Designing a minibinder for a SigE family sigma factor

The target, a SigE family RNA polymerase sigma factor from an Actinomycetota bacterium: MSSPPSDPTGPVLVAVEDAPEPFEEFFAREIRSVTGLAYSLTGSMSDAEELAQVAFTDAFRDWDRIGRLERPGAWVRRAVANRAVSRRRRLGTEARAVVRLAARPKGSSGDQPEITSASNQLFALIRNLPARQAQVVALHYWEQCSVAEIAEILGISAGTVKTCLHRGRATLAERLRADTEPHHTSASGAQP

The starting binder, 63 residues long: MKSKEIKKLRKKARKRFIDQFEKYGSGPEFGGKEARKKFFNYLVEFMELIAEVILMEAKEEEE

Folding the sequences together gives this model.
């Protein structure tokens, strides 16, 4: 609650329209979609919440500068996209391959929702895309960003975004079709 | 025709996500195992719709 003017001629009448919005309002508006972006890139809610928290913490520390950018939300999305790629590389493809093969964690898996084969496959397929393609696909489908918006967020050309989207879409479609037609895998395609 | 169908499916997917995220994913008091379980179930449905959109758009690009 800002201080109301105590009289009509007081100095409070000088408003700074270029002042950044309060960080709390920006955070409340952006946290859901930014966390969703992080989730689409990592496949883990705990990782997604951590990545979003780090990005917003960095934004808060420098809010006087970042809040005055034309698109502070683009800054935070860039930070999340970059950190998700770094985290993906640190976690390694091997850990994800083991999870695919292991099927069930031992113990209390009953408290967590079971992800269907199709949705688990899409997360894994997105993470298996080359890093730039994964970022572009996630921003396009999860955030509904245009080619121009993605180019600005990632700092790449619109042509590169279009190429990444086309290639990423084609790869995902090929893999999704193979999943619905089990004979594309080297394993038996018979369904029980 | 197919383009119009794809646009409808994208709108449906986005609306479902927003509705469920606001119901289960917003606010400091969202939480607890049951709310997170419901949110994950709706997230799975959202990803299934996105997979459908990807397949339809890819088919359009191939032709």
């Amino acid at each position: 609650m800002s201080s109301p003017p105590s009289d009509p001629t007081g100095p409070v009448l000088v408003a700074v329209e270029d002042a950044p919005e309060p960080f709390e309002e920006f955070f409340a508006r952006e946290i859901r979609s930014v966390t969703g972006l992080a989730y689409s890139l990592t496949g883990s809610m705990s990782d997604a919440e951590e990545l979003a928290q780090v990005a917003f913490t960095d934004a808060f520390r420098d809010w006087d500068r970042i809040g005055r950018l034309e698109r502070p939300g683009a800054w935070v999305r860039r930070a999340v996209a970059n950190r998700a790629v770094s985290r993906r590389r640190r976690l390694g493809t091997e850990a994800r391959a083991v999870v695919r093969l292991a099927a069930r964690p031992k113990g209390s898996s009953g408290d967590q929702p079971e992800i269907t084969s199709a949705s688990n496959q899409l997360f894994a397929l997105i993470r298996n895309l080359p890093a730039r393609q994964a970022q572009v696909v996630a921003l396009h489908y999860w955030e509904q960003c245009s080619v121009a918006e993605i180019a600005e967020i990632l700092g790449i050309s619109a042509g590169t975004v279009k190429t990444c989207l086309h290639r990423g879409r084609a790869t995902l479609a090929e893999r999704l079709r193979a999943d619905t037609e089990p004979h594309h895998t080297s394993a038996s395609g018979a369904q029980p | 025709m197919k383009s119009k169908e794809i646009k409808k499916l994208r709108k449906k997917a986005r609306k479902r996500f927003i509705d469920q995220f606001e119901k289960y994913g917003s606010g400091p008091e969202f939480g607890g195992k049951e709310a997170r379980k419901k949110f994950f179930n709706y997230l799975v449905e959202f990803m299934e719709l996105i997979a459908e959109v990807i397949l339809m758009e890819a088919k359009e690009e191939e032709e």

The binder has two helices joined by a loop. Its second helix runs from target Y39, M45 and E49, across a hydrophobic surface formed by L122, F123, Y141, W142 and L176, to the basic R169 and R177. Its first helix reaches target R32 and the stretch from H140 to Q144. Every structure and binding outcome here is computed, and nothing has been measured. Each round mutates the working design, the best binder so far.

What do N41→Y and E57→Y do? In the second helix, N41 has no regular partner, while E57 hydrogen-bonds to target Y141 and forms a salt bridge with R169. The variant ranks lower and cannot be placed reliably on the target. Tyrosine cannot supply the charge that pairs with R169, a likely cost, though N41→Y may contribute.

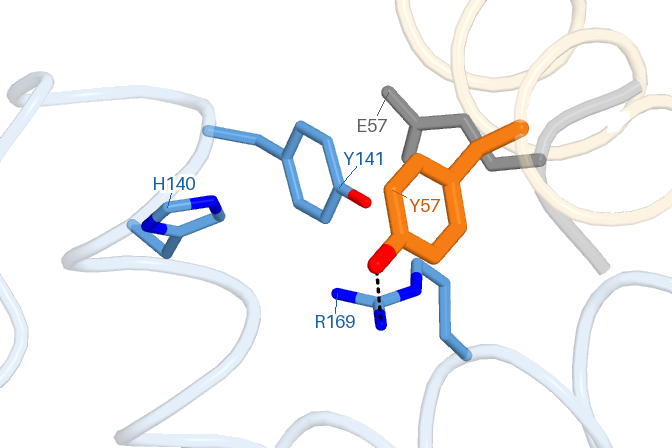
E57→Y near target H140, Y141 and R169, with the old side chain gray, the new one orange and target residues blue. These views use one predicted model apiece and draw its polar contacts as dashes; the text goes by what most predictions agree on, which may be fewer bonds.

How do R14→H and K59→E fare? R14, in the first helix, rests against target Q144, and K59 grazes R177. Predicted affinity rises, and both mutations are kept. H14 still meets Q144, and now lies against W142 and hydrogen-bonds to its backbone. The compact ring may fit better here, while E59 may help by removing a positive charge near R177.

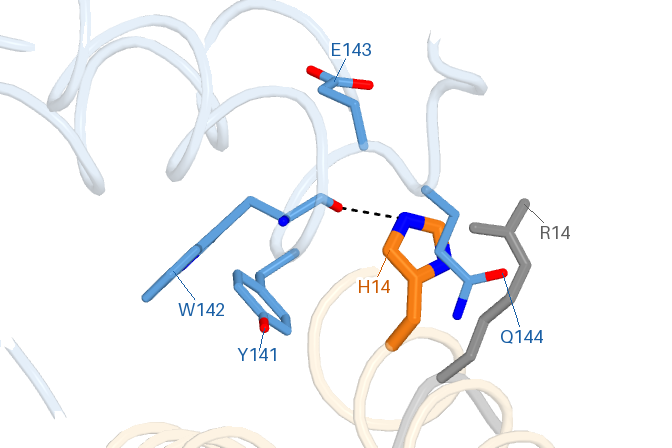
R14→H beside target W142, E143 and Q144.

What happens with F46→H and A51→I? Midway along the second helix, F46 touches target W142 and A51 touches L176. The pair scores below the working design, with no dependable model of the complex. Isoleucine may be too bulky against L176, but the two effects cannot be separated here.

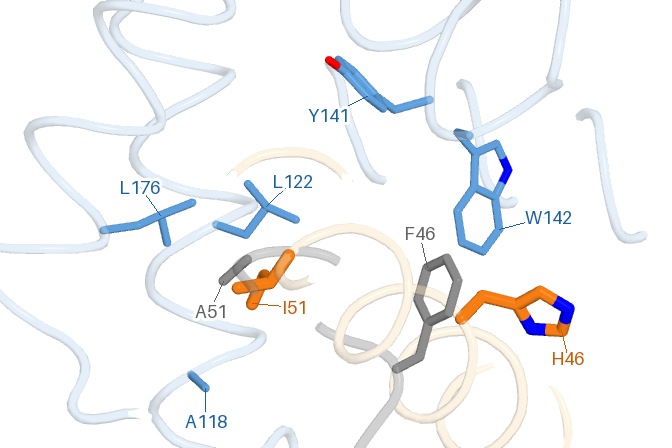
A51→I and F46→H among target Y141, W142 and L176.

What comes of K7→E, M47→A, I50→V and E61→D together? K7 has no lasting contact. M47 meets target L122, F123 and W142, I50 meets L122 and Y141, and E61 bonds to H166 and R169. The variant is predicted to bind more tightly, and all four carry forward. A47 sits against target S119 and F123, V50 adds W142, and D61 retains the R169 salt bridge. Smaller side chains may let the helix settle closer, although no single mutation can take the credit.

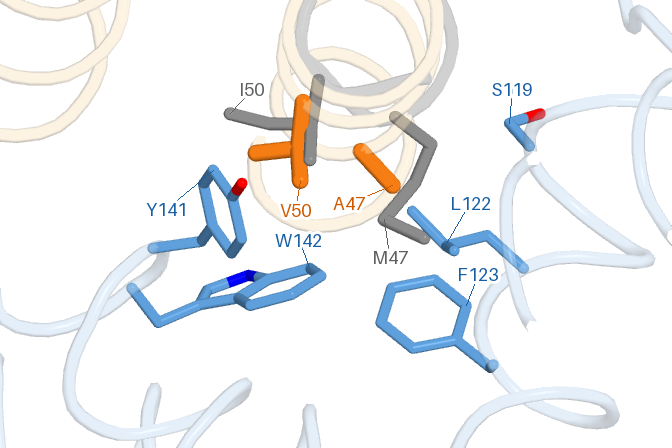
M47→A and I50→V facing target S119, L122, F123, Y141 and W142.

Where do F21→L and V50→I leave the design? F21 leans on target R32, and V50 on L122, Y141 and W142. The ranking is about level, so neither is adopted. Both new residues keep those partners, and the L21 backbone hydrogen-bonds to R32. Either valine or isoleucine seems to suit position 50.

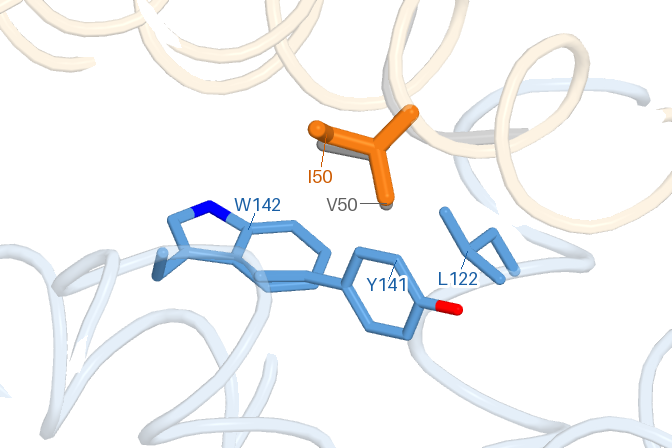
V50→I against target L122, Y141 and W142.

How does the binder respond to F39→M and F46→I? F39 contacts target T35, and F46 contacts W142. Predicted affinity falls. M39 touches target M45 instead and I46 stays on W142, while binder F40 and L43 lose contact with E49 and G36, respectively. Both mutations remove a flat ring, which may loosen the packing.

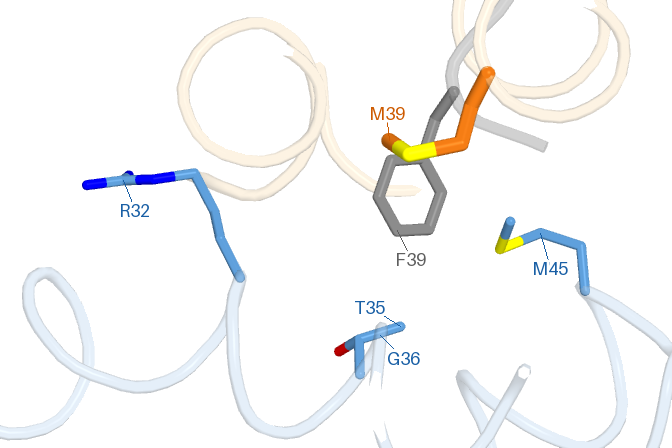
F39→M near target R32, T35, G36 and M45.

What about E29→P and A58→L? E29 is a loop residue without a steady partner, and A58 lies just within reach of target R169, A173 and R177. This variant ranks far lower, and its placement is uncertain. Leucine may crowd the target, or proline may distort the loop.

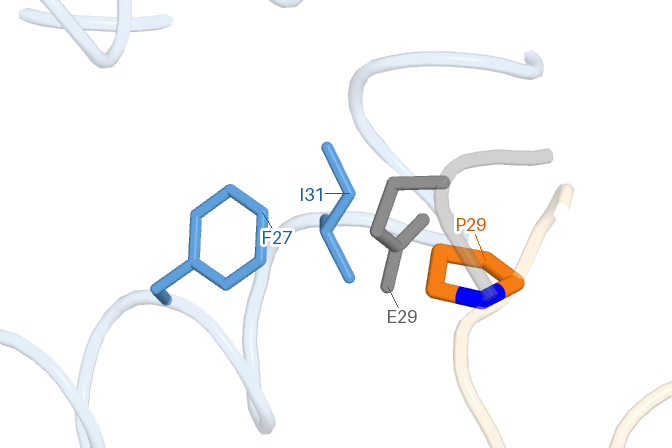
E29→P near target F27 and I31, with the variant laid onto the earlier design's pose.

What is the effect of L55→W and D61→F? L55 nestles against target A173, L176 and R177, while D61 touches H166 and pairs with R169. Predicted affinity falls sharply, and no convincing complex emerges. Tryptophan probably overfills the leucine's space, and phenylalanine cannot form the salt bridge.

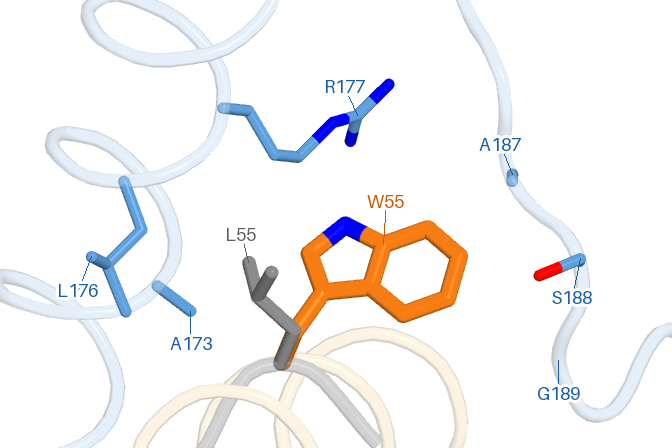
L55→W beside target A173, L176 and R177.

How do F21→L and S26→A compare with the working design? F21 lies on target R32, and S26, in the loop, brushes I31 and R32. They score about the same and are set aside. L21 preserves the R32 contact and A26 has no regular partner, suggesting that neither the ring nor the hydroxyl matters much.

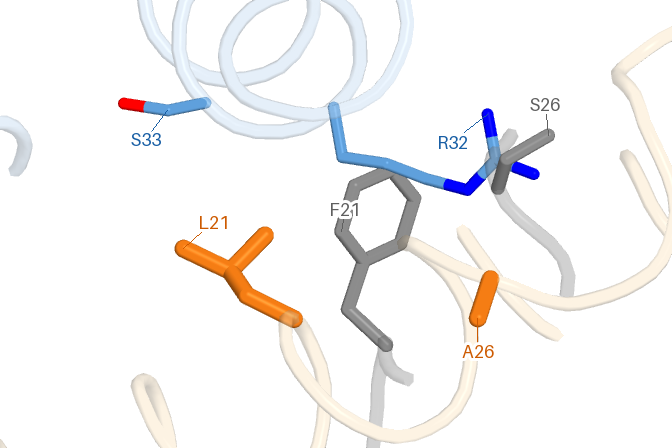
F21→L and S26→A near target R32 and S33.

What follows from A58→T and D61→K? A58 skims target R169, A173 and R177, and D61 holds its salt bridge to R169. The variant is predicted to bind much more weakly. T58 gains a hydrogen bond to R177, but K61 makes no stable contact, and binder E62 loses its salt bridge to R177. Putting a positive charge beside target arginines probably outweighs any new contact.

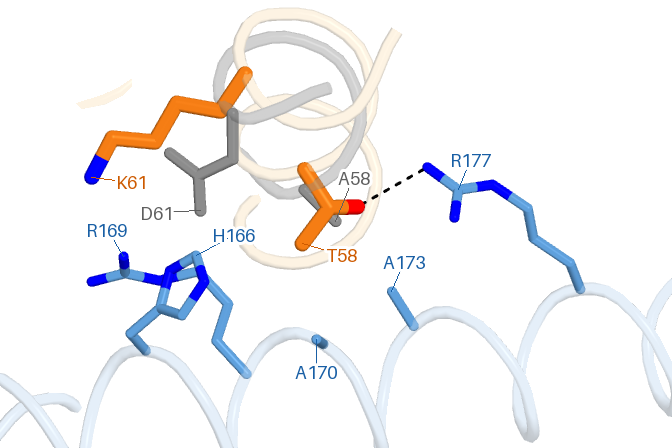
A58→T and D61→K among target H166, R169, A173 and R177.

What do S26→D and F39→N bring? S26 is at the fringe of target I31 and R32, and F39 rests on T35. The pair ranks lower. Neither new residue finds a lasting partner, the binder shifts, and its F40 leaves target Y39 and M45. Together with the methionine variant, this suggests that position 39 favors its aromatic ring, though neither mutation is tested alone.

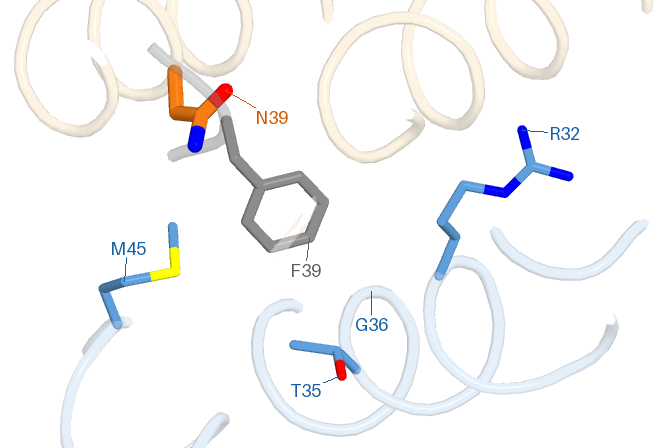
F39→N near target R32, T35, G36 and M45.

What happens when F21→L is paired with F40→L? F21 touches target R32, while F40 spreads over T35, Y39, M45, A48 and E49. The result scores above the working design and replaces it. L21 stays on R32, L40 touches only Y39, and binder F39 now reaches M45. Since F21→L appears in two level rounds, F40→L is the likelier cause, perhaps by making room for F39.

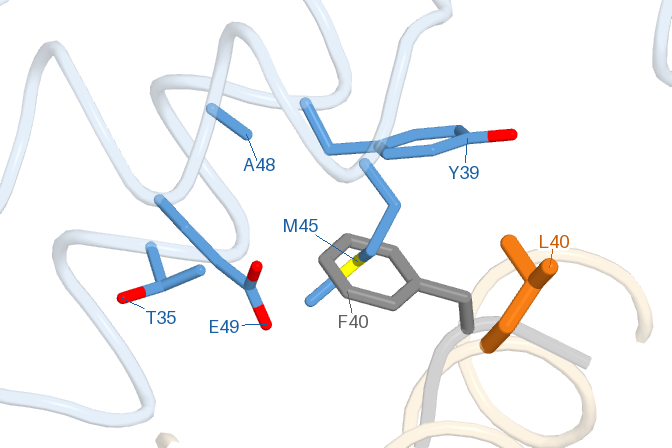
F40→L among target T35, Y39, M45, A48 and E49.

How do F17→Y and F46→H perform? F17 only grazes target W142, and F46 lies against Y141 and W142. Predicted affinity rises, and both are retained. Y17 now rests on W142, while H46 keeps its W142 contact and hydrogen-bonds to the Y141 backbone. Rings with polar groups seem to suit this edge of the site. The earlier loss with F46→H may therefore reflect A51→I, although the surrounding sequence has also changed.

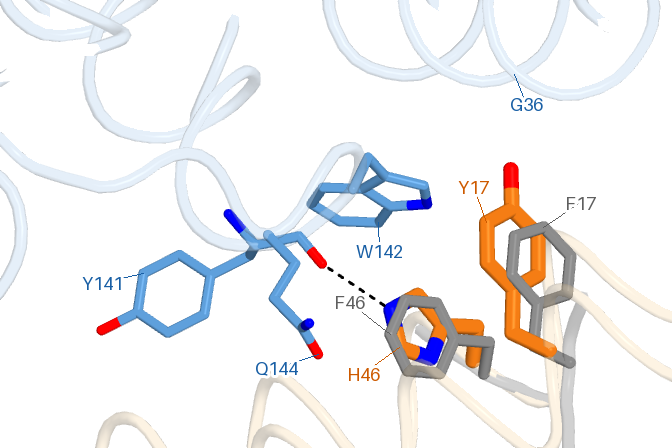
F46→H and F17→Y around target Y141, W142 and Q144.

What results from G25→A and E57→D? The backbone of loop residue G25 hydrogen-bonds to target R32, and E57 bonds to Y141 and R169. The variant scores far below the working design. A25 touches R32 without the hydrogen bond. D57 still bonds to Y141 but loses the R169 salt bridge, and binder H46 loses its backbone bond to Y141. Aspartate is probably too short here, and the loop may also need glycine's flexibility.

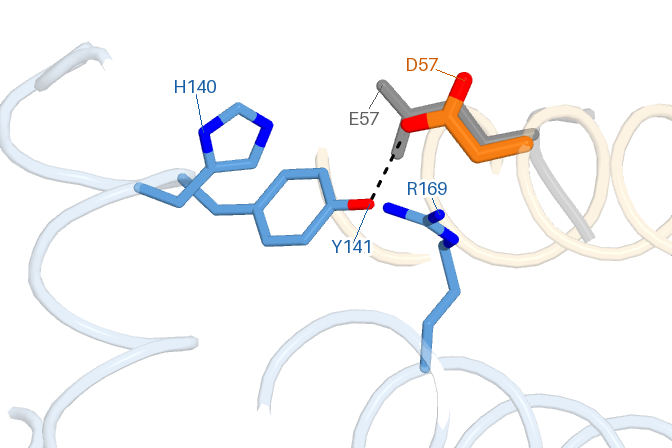
E57→D beside target H140, Y141 and R169.

What do R36→L and L55→F change? R36 forms a salt bridge with target E49, and L55 fits against A173, L176 and R177. Predicted binding is far weaker, with no trustworthy arrangement of the two chains. Leucine gives up the charge pair, and the result again suggests, without proving it, that position 55 lacks room for an aromatic ring.

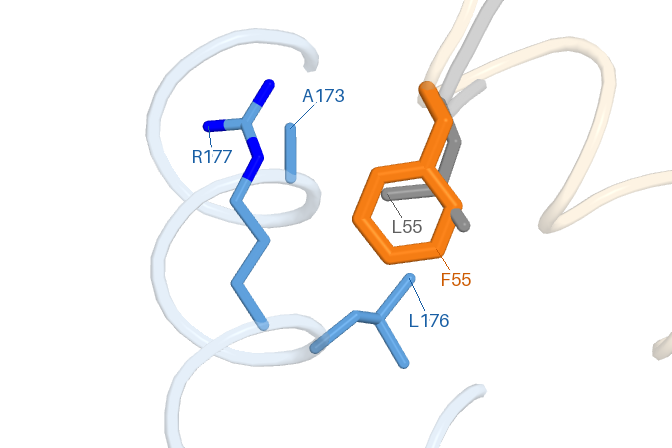
L55→F next to target A173, L176 and R177.

How do G27→A and L43→I turn out? G27, in the loop, brushes target R32, and L43 contacts G36 and Y39. Predicted affinity holds roughly steady, and the working design stands. A27 meets target F27 and I43 adds F123, while binder E48 loses a hydrogen bond to T116. These small gains and losses may cancel.

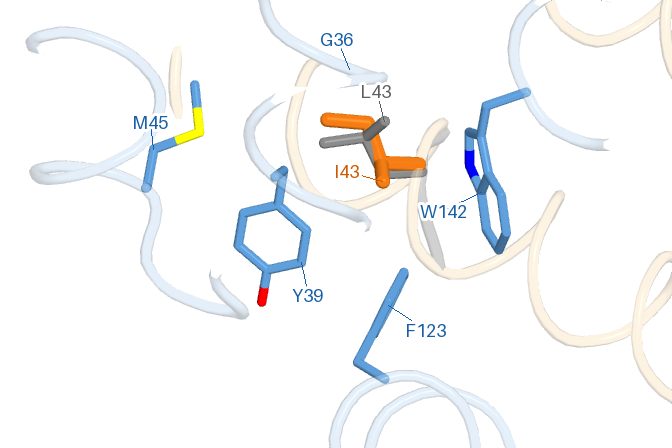
L43→I among target G36, Y39 and F123.

What about H14→K, L21→E, H46→W and I54→W at once? H14 and H46 hydrogen-bond to the target backbone at W142 and Y141, respectively. L21 lies on R32 and S33, and I54 on Y141, L172 and A173. The variant ranks far lower and has no reliable binding position. Losing the histidines' bonds or forcing tryptophan into the space of I54 could each explain this.

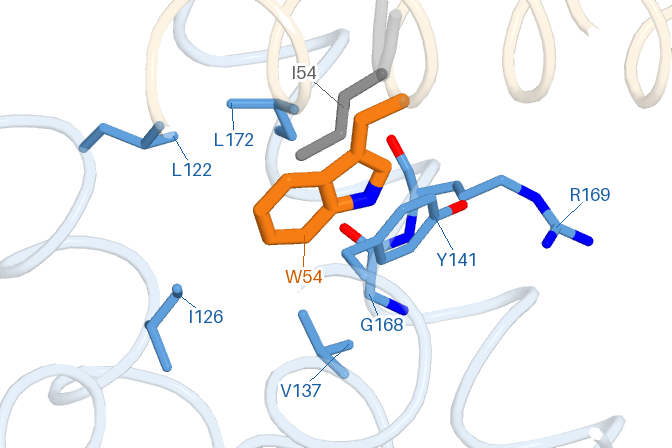
I54→W among target L122, Y141, R169 and L172.

Where do K2→T and V53→I lead? K2, at the binder's N-terminal end, has no steady target contact, and V53 just reaches target Y141. The variant ranks higher, and both mutations are kept. T2 still has no partner and I53 still only grazes Y141, so the contacts do not explain the gain.

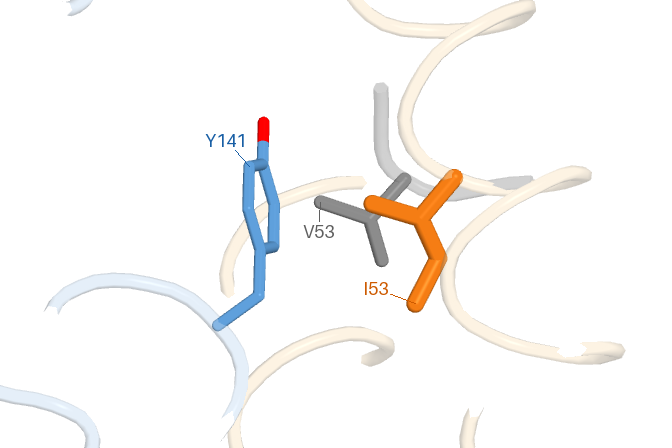
V53→I beside target Y141.

That variant is the best overall, ranking far above the start with a confidently predicted interface: MTSKEIEKLRKKAHKRYIDQLEKYGSGPEFGGKEARKKFLNYLVEHAELVAEIILMEAEEDEE

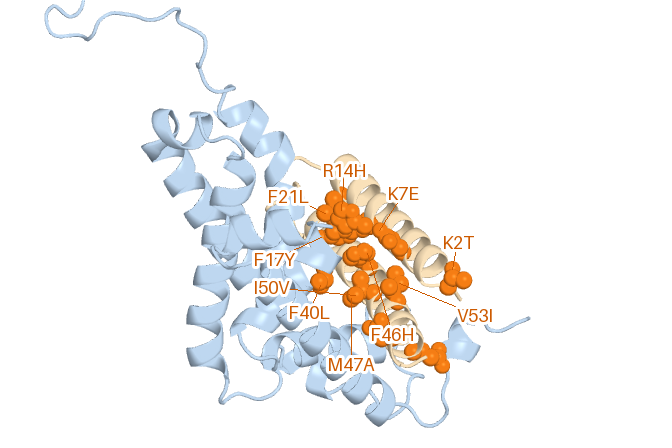
The final complex, with the target pale blue, the binder pale orange and side chains that differ from the start as orange spheres.

For this target, the predictions favor modestly sized hydrophobic side chains along the binder's second helix. L40 and L43 cover target Y39, A47 and V50 meet the surface around L122, F123 and W142, and A51, I54 and L55 face the L172 to L176 region. Positions 43 and 50 also accept isoleucine. Rings are favored at the edges, with F39 by target T35 and M45, Y17 on W142, and H14 and H46 bonding to the target backbone.

The predictions also favor complementary charges at both ends of that helix: binder R36 for target E49, E57 and D61 for R169, and E62 for R177. They argue against shortening or neutralizing E57, removing the acid at 61, replacing F39 or G25, and adding bulk at 51, 54, 55 or 58. Because the mutations come in groups, each of these preferences remains an inference.